Biochemist: How does a nanobody grip a surface where greasy tryptophans and leucines lie among charged arginines and glutamates? The target is the bacterial RQC P-site tRNA stabilizing factor.

Its sequence is: MRLDKFLQLTGLIKRRTLAKELCDAGRVKVNGKVAKPATEIRVGDLIEGEVGWERWEVRVLQIPKGSVPSNRRSEFVEVIRQERISLWEEI

The starting nanobody, numbered sequentially along its chain, is: QVQLVESGGGLVQAGGSLRLSCAASGNVFDVAAVGWYRQTPGSQRELVATIDLSGYINAGNTNYVDSVKGRFTISGDNAKNTVYLQMSSLKPEDTAVYYCNLKYWDYYSGKIYSYWGQGTQVTVSS

Folding the sequences together gives this model.
Amino acid sequence: MRLDKFLQLTGLIKRRTLAKELCDAGRVKVNGKVAKPATEIRVGDLIEGEVGWERWEVRVLQIPKGSVPSNRRSEFVEVIRQERISLWEEI
Amino acid sequence: QVQLVESGGGLVQAGGSLRLSCAASGNVFDVAAVGWYRQTPGSQRELVATIDLSGYINAGNTNYVDSVKGRFTISGDNAKNTVYLQMSSLKPEDTAVYYCNLKYWDYYSGKIYSYWGQGTQVTVSS
Repeated sequence: MRLDKFLQLTGLIKRRTLAKELCDAGRVKVNGKVAKPATEIRVGDLIEGEVGWERWEVRVLQIPKGSVPSNRRSEFVEVIRQERISLWEEI
Repeated sequence: QVQLVESGGGLVQAGGSLRLSCAASGNVFDVAAVGWYRQTPGSQRELVATIDLSGYINAGNTNYVDSVKGRFTISGDNAKNTVYLQMSSLKPEDTAVYYCNLKYWDYYSGKIYSYWGQGTQVTVSS
């Protein structure tokens, strides 16, 4: 499955066109290497993203057949690491 | 250049409701977050509520200052490039000018840009 489609179906990046643009901007890595939108994703791959104020790393657990609702995402990806910068003063 | 326009302010009796809108010019909500601030004369602006409009893992994440929890709800409509602040059970101490602040991340430069609206007055009478 293409990386851009995988990102969209799992909801890691909500829109496929945005997923493609983020890949082209060098914001997504697969197995430590900056990845193109067409990069093939397989079970066991590590995907890293830098999107806005978040950095995340996930392991692919299974390839989705269609859109994955947020409550089932953990069946398809395992979150290895997630970091977030603060945008706002403390409230 | 992004422009923000707040609307929906006005005079309301205590216990009433208002819905504020923050409309952005252009399609900026792909990787964005919005904060509503309020300010009274002689004081600094204070953060009231935030929404993360983007970022998959924390998308739709909201936060509120304690004084408005349970009374105010922040929400987004990406199709309209608009964020709302629904204010209910309003109190005289909620009287302020309300400002929206848009933070937008440019994925090529990696920079976060910040834009302010003009403000909208909310006055709550007892």

Structural biologist: All structures and swap effects here are computed, not measured. Each variant builds on the running best and replaces it only if predicted to be better.

Biochemist: How does A33I, in CDR1, compare with the starting design?

Structural biologist: It probably underperforms. Isoleucine keeps alanine's contacts with target Trp53 and Trp88 and adds Leu87, but binder Tyr37, Leu47 and Asp52 lose some packing. The extra bulk may unsettle its neighbours.

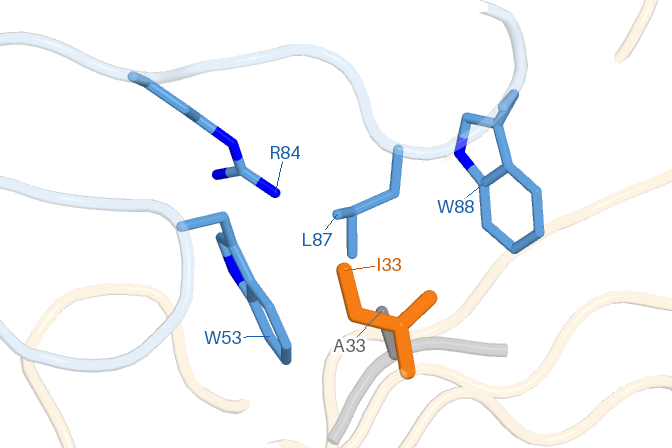
A33I beside target Trp53, Leu87 and Trp88, with the old side chain gray, the new one orange and target residues blue. Dashes in these pictures mark polar contacts in a single prediction; the description keeps to bonds found in a majority of the models.

Biochemist: How do V31F in CDR1 and I57M in CDR2 alter recognition?

Structural biologist: Predicted recognition improves, and both carry forward. Binder residue 31 leaves target Val51 and Trp53 for Leu18, while the flexible methionine keeps target Trp56 and also reaches Leu12. Either new hydrophobic contact could be responsible.

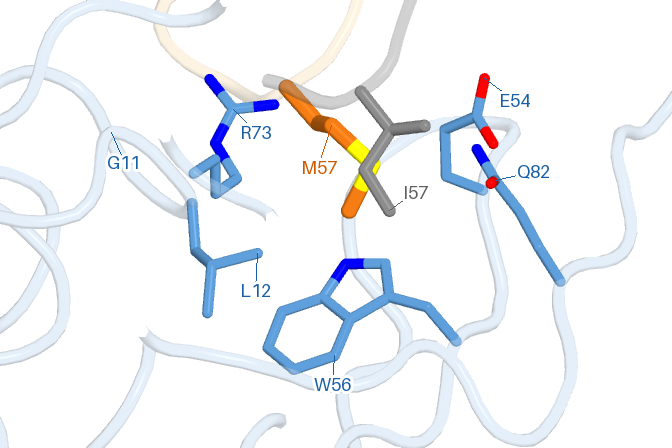
I57M near target Leu12, Glu54 and Trp56.

Biochemist: What happens to affinity with V34Y in CDR1 and W105S in CDR3?

Structural biologist: Predicted affinity falls sharply. Binder Trp105 spans target Leu22, Arg27 and Glu50 through Trp53, whereas serine reaches only Gly52 and Trp53. Binder residue 34 grazes target Trp88 either way. Losing the broad indole seems the likelier cause, though the swaps come together.

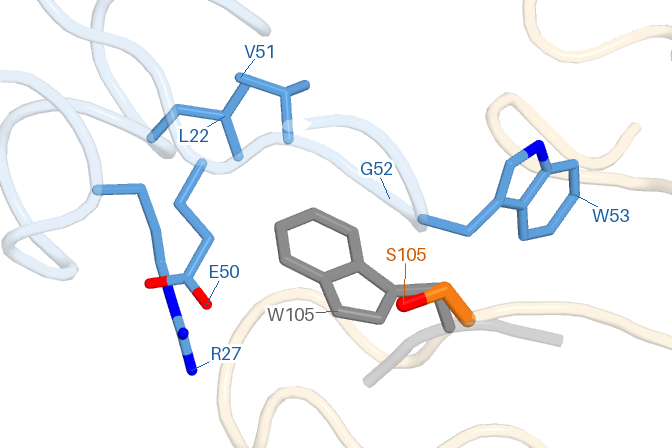
W105S among target Leu22, Arg27, Gly52 and Trp53.

Biochemist: Should I expect G35S in CDR1 and A59S in CDR2 to leave binding intact?

Structural biologist: Expect it to become much worse. Binder Ser35 packs and hydrogen-bonds against target Trp88, which glycine hardly reached, but binder Lys103 loses that ring. Binder residue 59 loses its faint contact with target Lys14. Crowding around the tryptophan is one possible explanation.

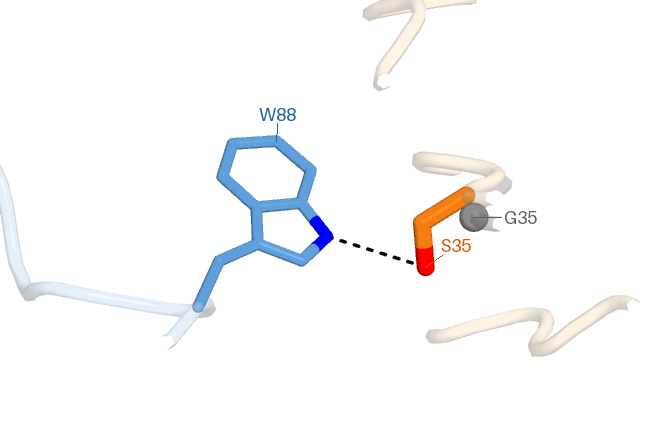
G35S beside target Trp88.

Biochemist: How do the CDR2 swaps G55Q and Y56H compare with the running best?

Structural biologist: They probably match it. Glutamine preserves glycine's main-chain hydrogen bond to target Lys14. Histidine trades tyrosine's contacts with target Val51, Gly52 and Trp53 for Glu54, and extra packing by binder Phe31 may compensate.

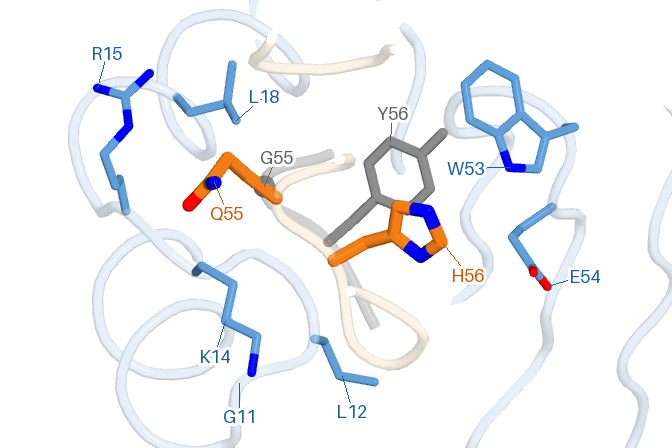
Y56H and G55Q near target Lys14, Trp53 and Glu54.

Biochemist: What do G55K and, in CDR3, Y107F do to recognition?

Structural biologist: Modelled recognition worsens greatly. Lysine loses the backbone bond to target Lys14. Binder residue 107 leaves target Leu22 and Ala25 for Gly26, Arg27, Lys29 and Glu50, losing its backbone bond to Arg27. Salt bridges to target Arg15 and Arg84 also vanish, suggesting a shifted pose that either swap might cause.

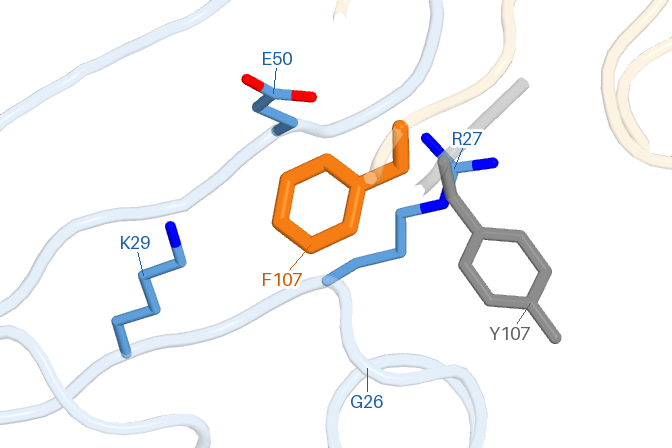
Y107F near target Gly26, Arg27, Lys29 and Glu50, with the old binder laid onto the new pose.

Biochemist: And affinity with Y56F alone?

Structural biologist: Computed affinity rises, so this becomes the running best. The ring keeps target Val51, Gly52 and Trp53 and adds Leu18. Shedding the hydroxyl plausibly suits this nonpolar patch, even though binder Asp52 loses its salt bridge to target Arg84.

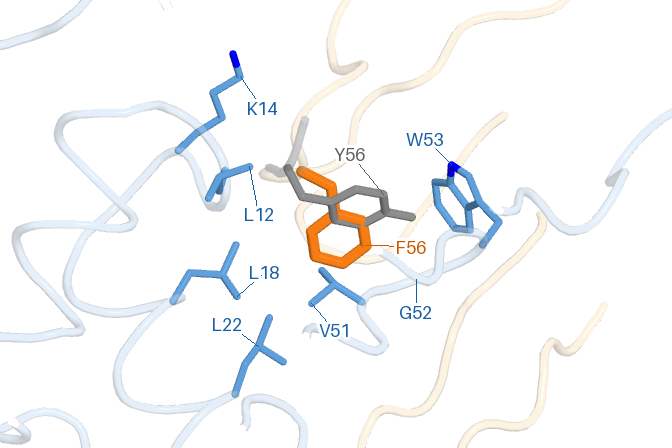
Y56F among target Leu18, Val51, Gly52 and Trp53.

Biochemist: Would Y107R change binding?

Structural biologist: Binding is predicted to stay about the same, so tyrosine remains. Arginine retains the packing against target Leu22 and Ala25 and the backbone bond to Arg27, adding a salt bridge to Glu21. The cost of stripping water from those charges may cancel the gain.

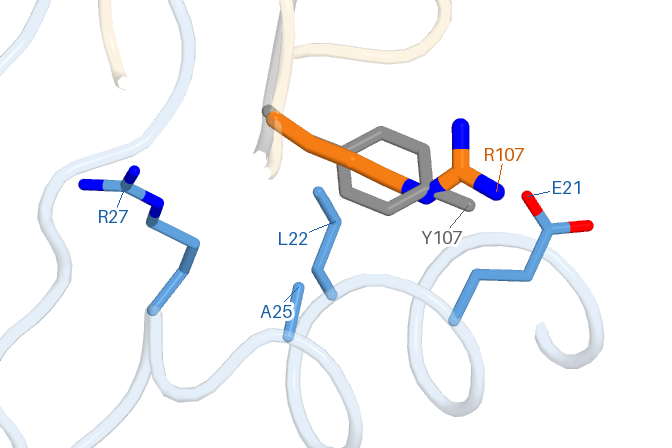
Y107R beside target Glu21, Leu22, Ala25 and Arg27.

Biochemist: How does the CDR3 variant with Y107Q and G110W fare?

Structural biologist: It probably underperforms by a wide margin. Glutamine loses target Ala25 but hydrogen-bonds to Glu21. Tryptophan lies against target Arg27 and Glu50, where glycine only brushed the arginine. These contacts don't explain the drop.

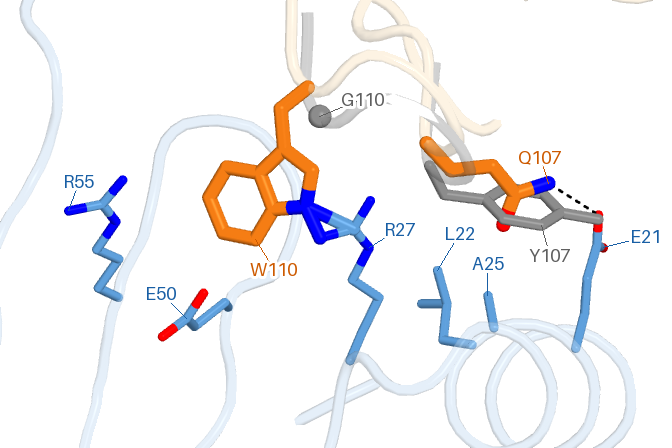
Y107Q and G110W near target Glu21, Ala25, Arg27 and Glu50.

Biochemist: Does S109T, also in CDR3, alter recognition?

Structural biologist: Predicted recognition is essentially unchanged. Both side chains merely skim target Arg27, so the added methyl apparently has little to engage.

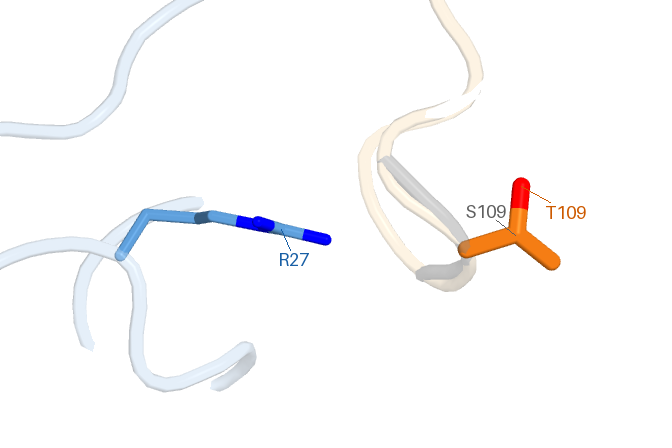
S109T beside target Arg27.

Biochemist: Where does affinity go with M57P and the CDR3 swap K103F?

Structural biologist: Modelled affinity falls steeply. Proline keeps target Leu12 but loses Glu54 and Trp56, while phenylalanine meets target Leu87 and Trp88 as lysine did. Proline's short, rigid ring may be the problem, but so may removing the lysine's charge.

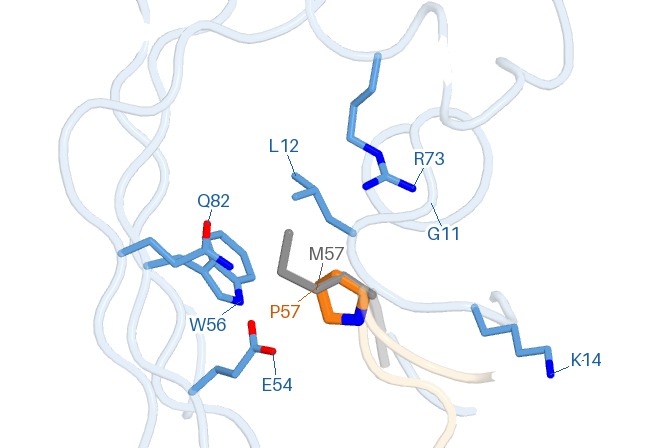
M57P near target Leu12, Glu54 and Trp56.

Biochemist: Should N58S in CDR2 and N101D in CDR3 change binding?

Structural biologist: Expect them to leave it intact. Binder residue 58 moves its hydrogen bond from target Glu54 to Trp53, perhaps an even trade. Binder residue 101 stays at the fringe of target Trp88.

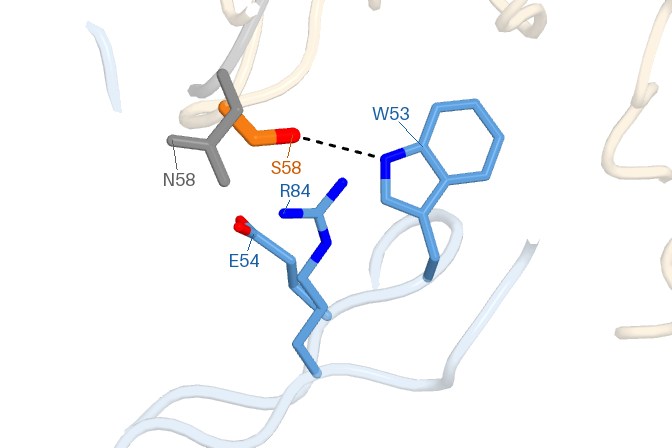
N58S near target Trp53, Glu54 and Arg84.

Biochemist: How does A33R stand against the running best?

Structural biologist: It probably falls short. Arginine contacts target Trp53 as alanine did, but brings positive charge near target Arg84. Repulsion may contribute, though isoleucine also does worse here, suggesting limited room.

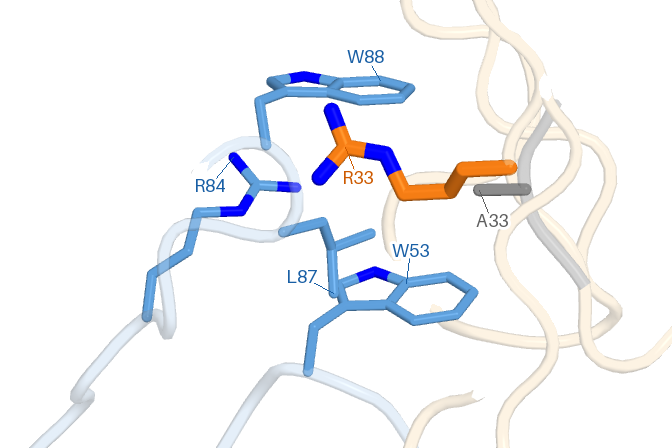
A33R among target Trp53, Arg84 and Trp88.

Biochemist: How does recognition respond to L53V in CDR2 together with Y107R?

Structural biologist: It is predicted to improve, and both swaps are kept. Arginine again bridges to target Glu21, and new hydrogen bonds join binder Met57 to target Lys14 and binder Trp105 to target Gly52. Binder residue 53 makes no lasting contact before or after. Since Y107R alone is neutral, valine presumably helps indirectly, by itself or with the arginine.

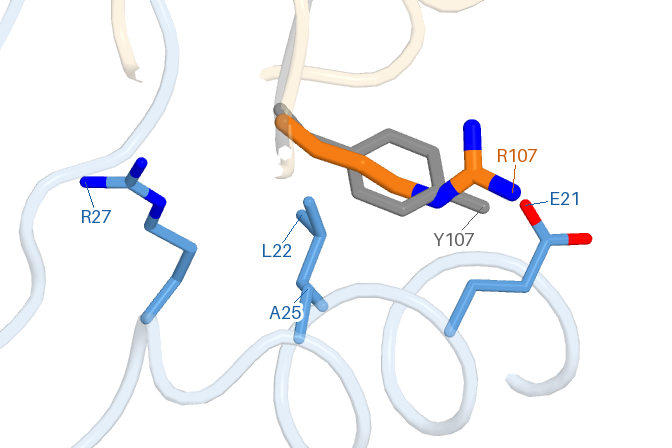
Y107R with target Glu21, Leu22, Ala25 and Arg27.

Biochemist: What does T50R, in CDR2, do to affinity?

Structural biologist: Predicted affinity drops a long way. Arginine keeps threonine's contact with target Trp88 and adds Ile91, but binder Asp52 and Gly55 lose their hydrogen bonds to target Trp53 and Lys14. The long side chain may push CDR2 out of position.

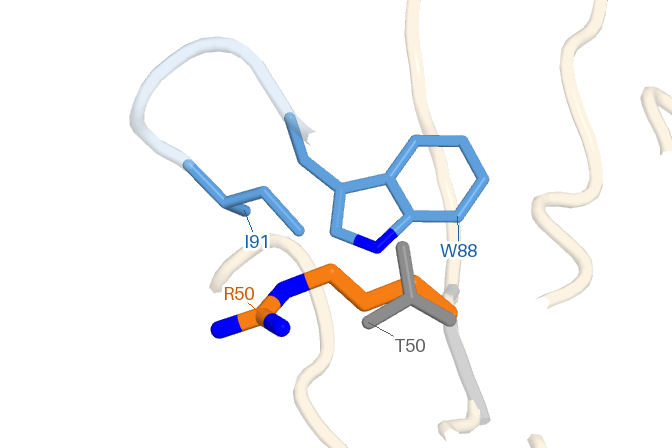
T50R near target Trp88 and Ile91, with the old binder laid onto the new pose.

Biochemist: Would the CDR3 swaps R107K and Y108R preserve binding or change it?

Structural biologist: They are expected to preserve it, without a gain. Lysine keeps the salt bridge to target Glu21, and both backbone bonds to target Arg27 survive. Binder residue 107 loses target Leu22 and binder residue 108 loses target Ala25, apparently at little cost.

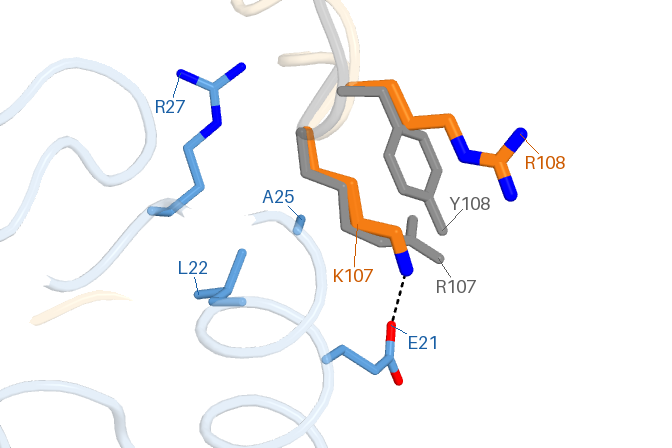
R107K and Y108R beside target Glu21, Leu22, Ala25 and Arg27.

Biochemist: Which design is best overall?

Structural biologist: The one carrying V31F, L53V, Y56F, I57M and Y107R. It is predicted to be far better than the start, with a confidently modelled interface.

Its sequence is: QVQLVESGGGLVQAGGSLRLSCAASGNVFDFAAVGWYRQTPGSQRELVATIDVSGFMNAGNTNYVDSVKGRFTISGDNAKNTVYLQMSSLKPEDTAVYYCNLKYWDRYSGKIYSYWGQGTQVTVSS

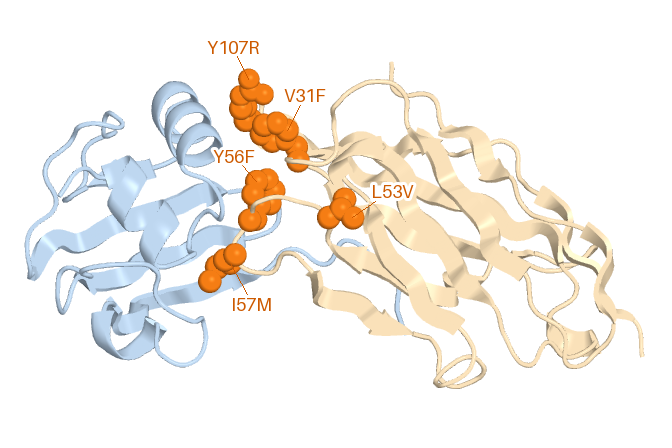
The final complex, with the target pale blue, the binder pale orange and side chains that differ from the start as orange spheres.

Biochemist: So what does this target want from a binder?

Structural biologist: The predictions favor broad hydrophobic coverage. Binder Phe56 and Trp105 cover target Val51 through Trp53, binder Phe31 meets target Leu18, and the binder's flexible Met57 reaches target Leu12 and Trp56. They also favor keeping the backbone hydrogen bonds to target Lys14 and Arg27. Arginine or lysine at binder position 107 pairs with target Glu21, although that bridge alone brings no clear gain, and the improvement appears with valine at binder position 53.

Near target Trp53 and Trp88, they favor the binder's small Ala33 and Thr50, and possibly Gly35. Avoid bulk there, and positive charge beside target Arg84. On the weaker evidence of paired swaps, also avoid shrinking binder Trp105 or putting proline at binder position 57.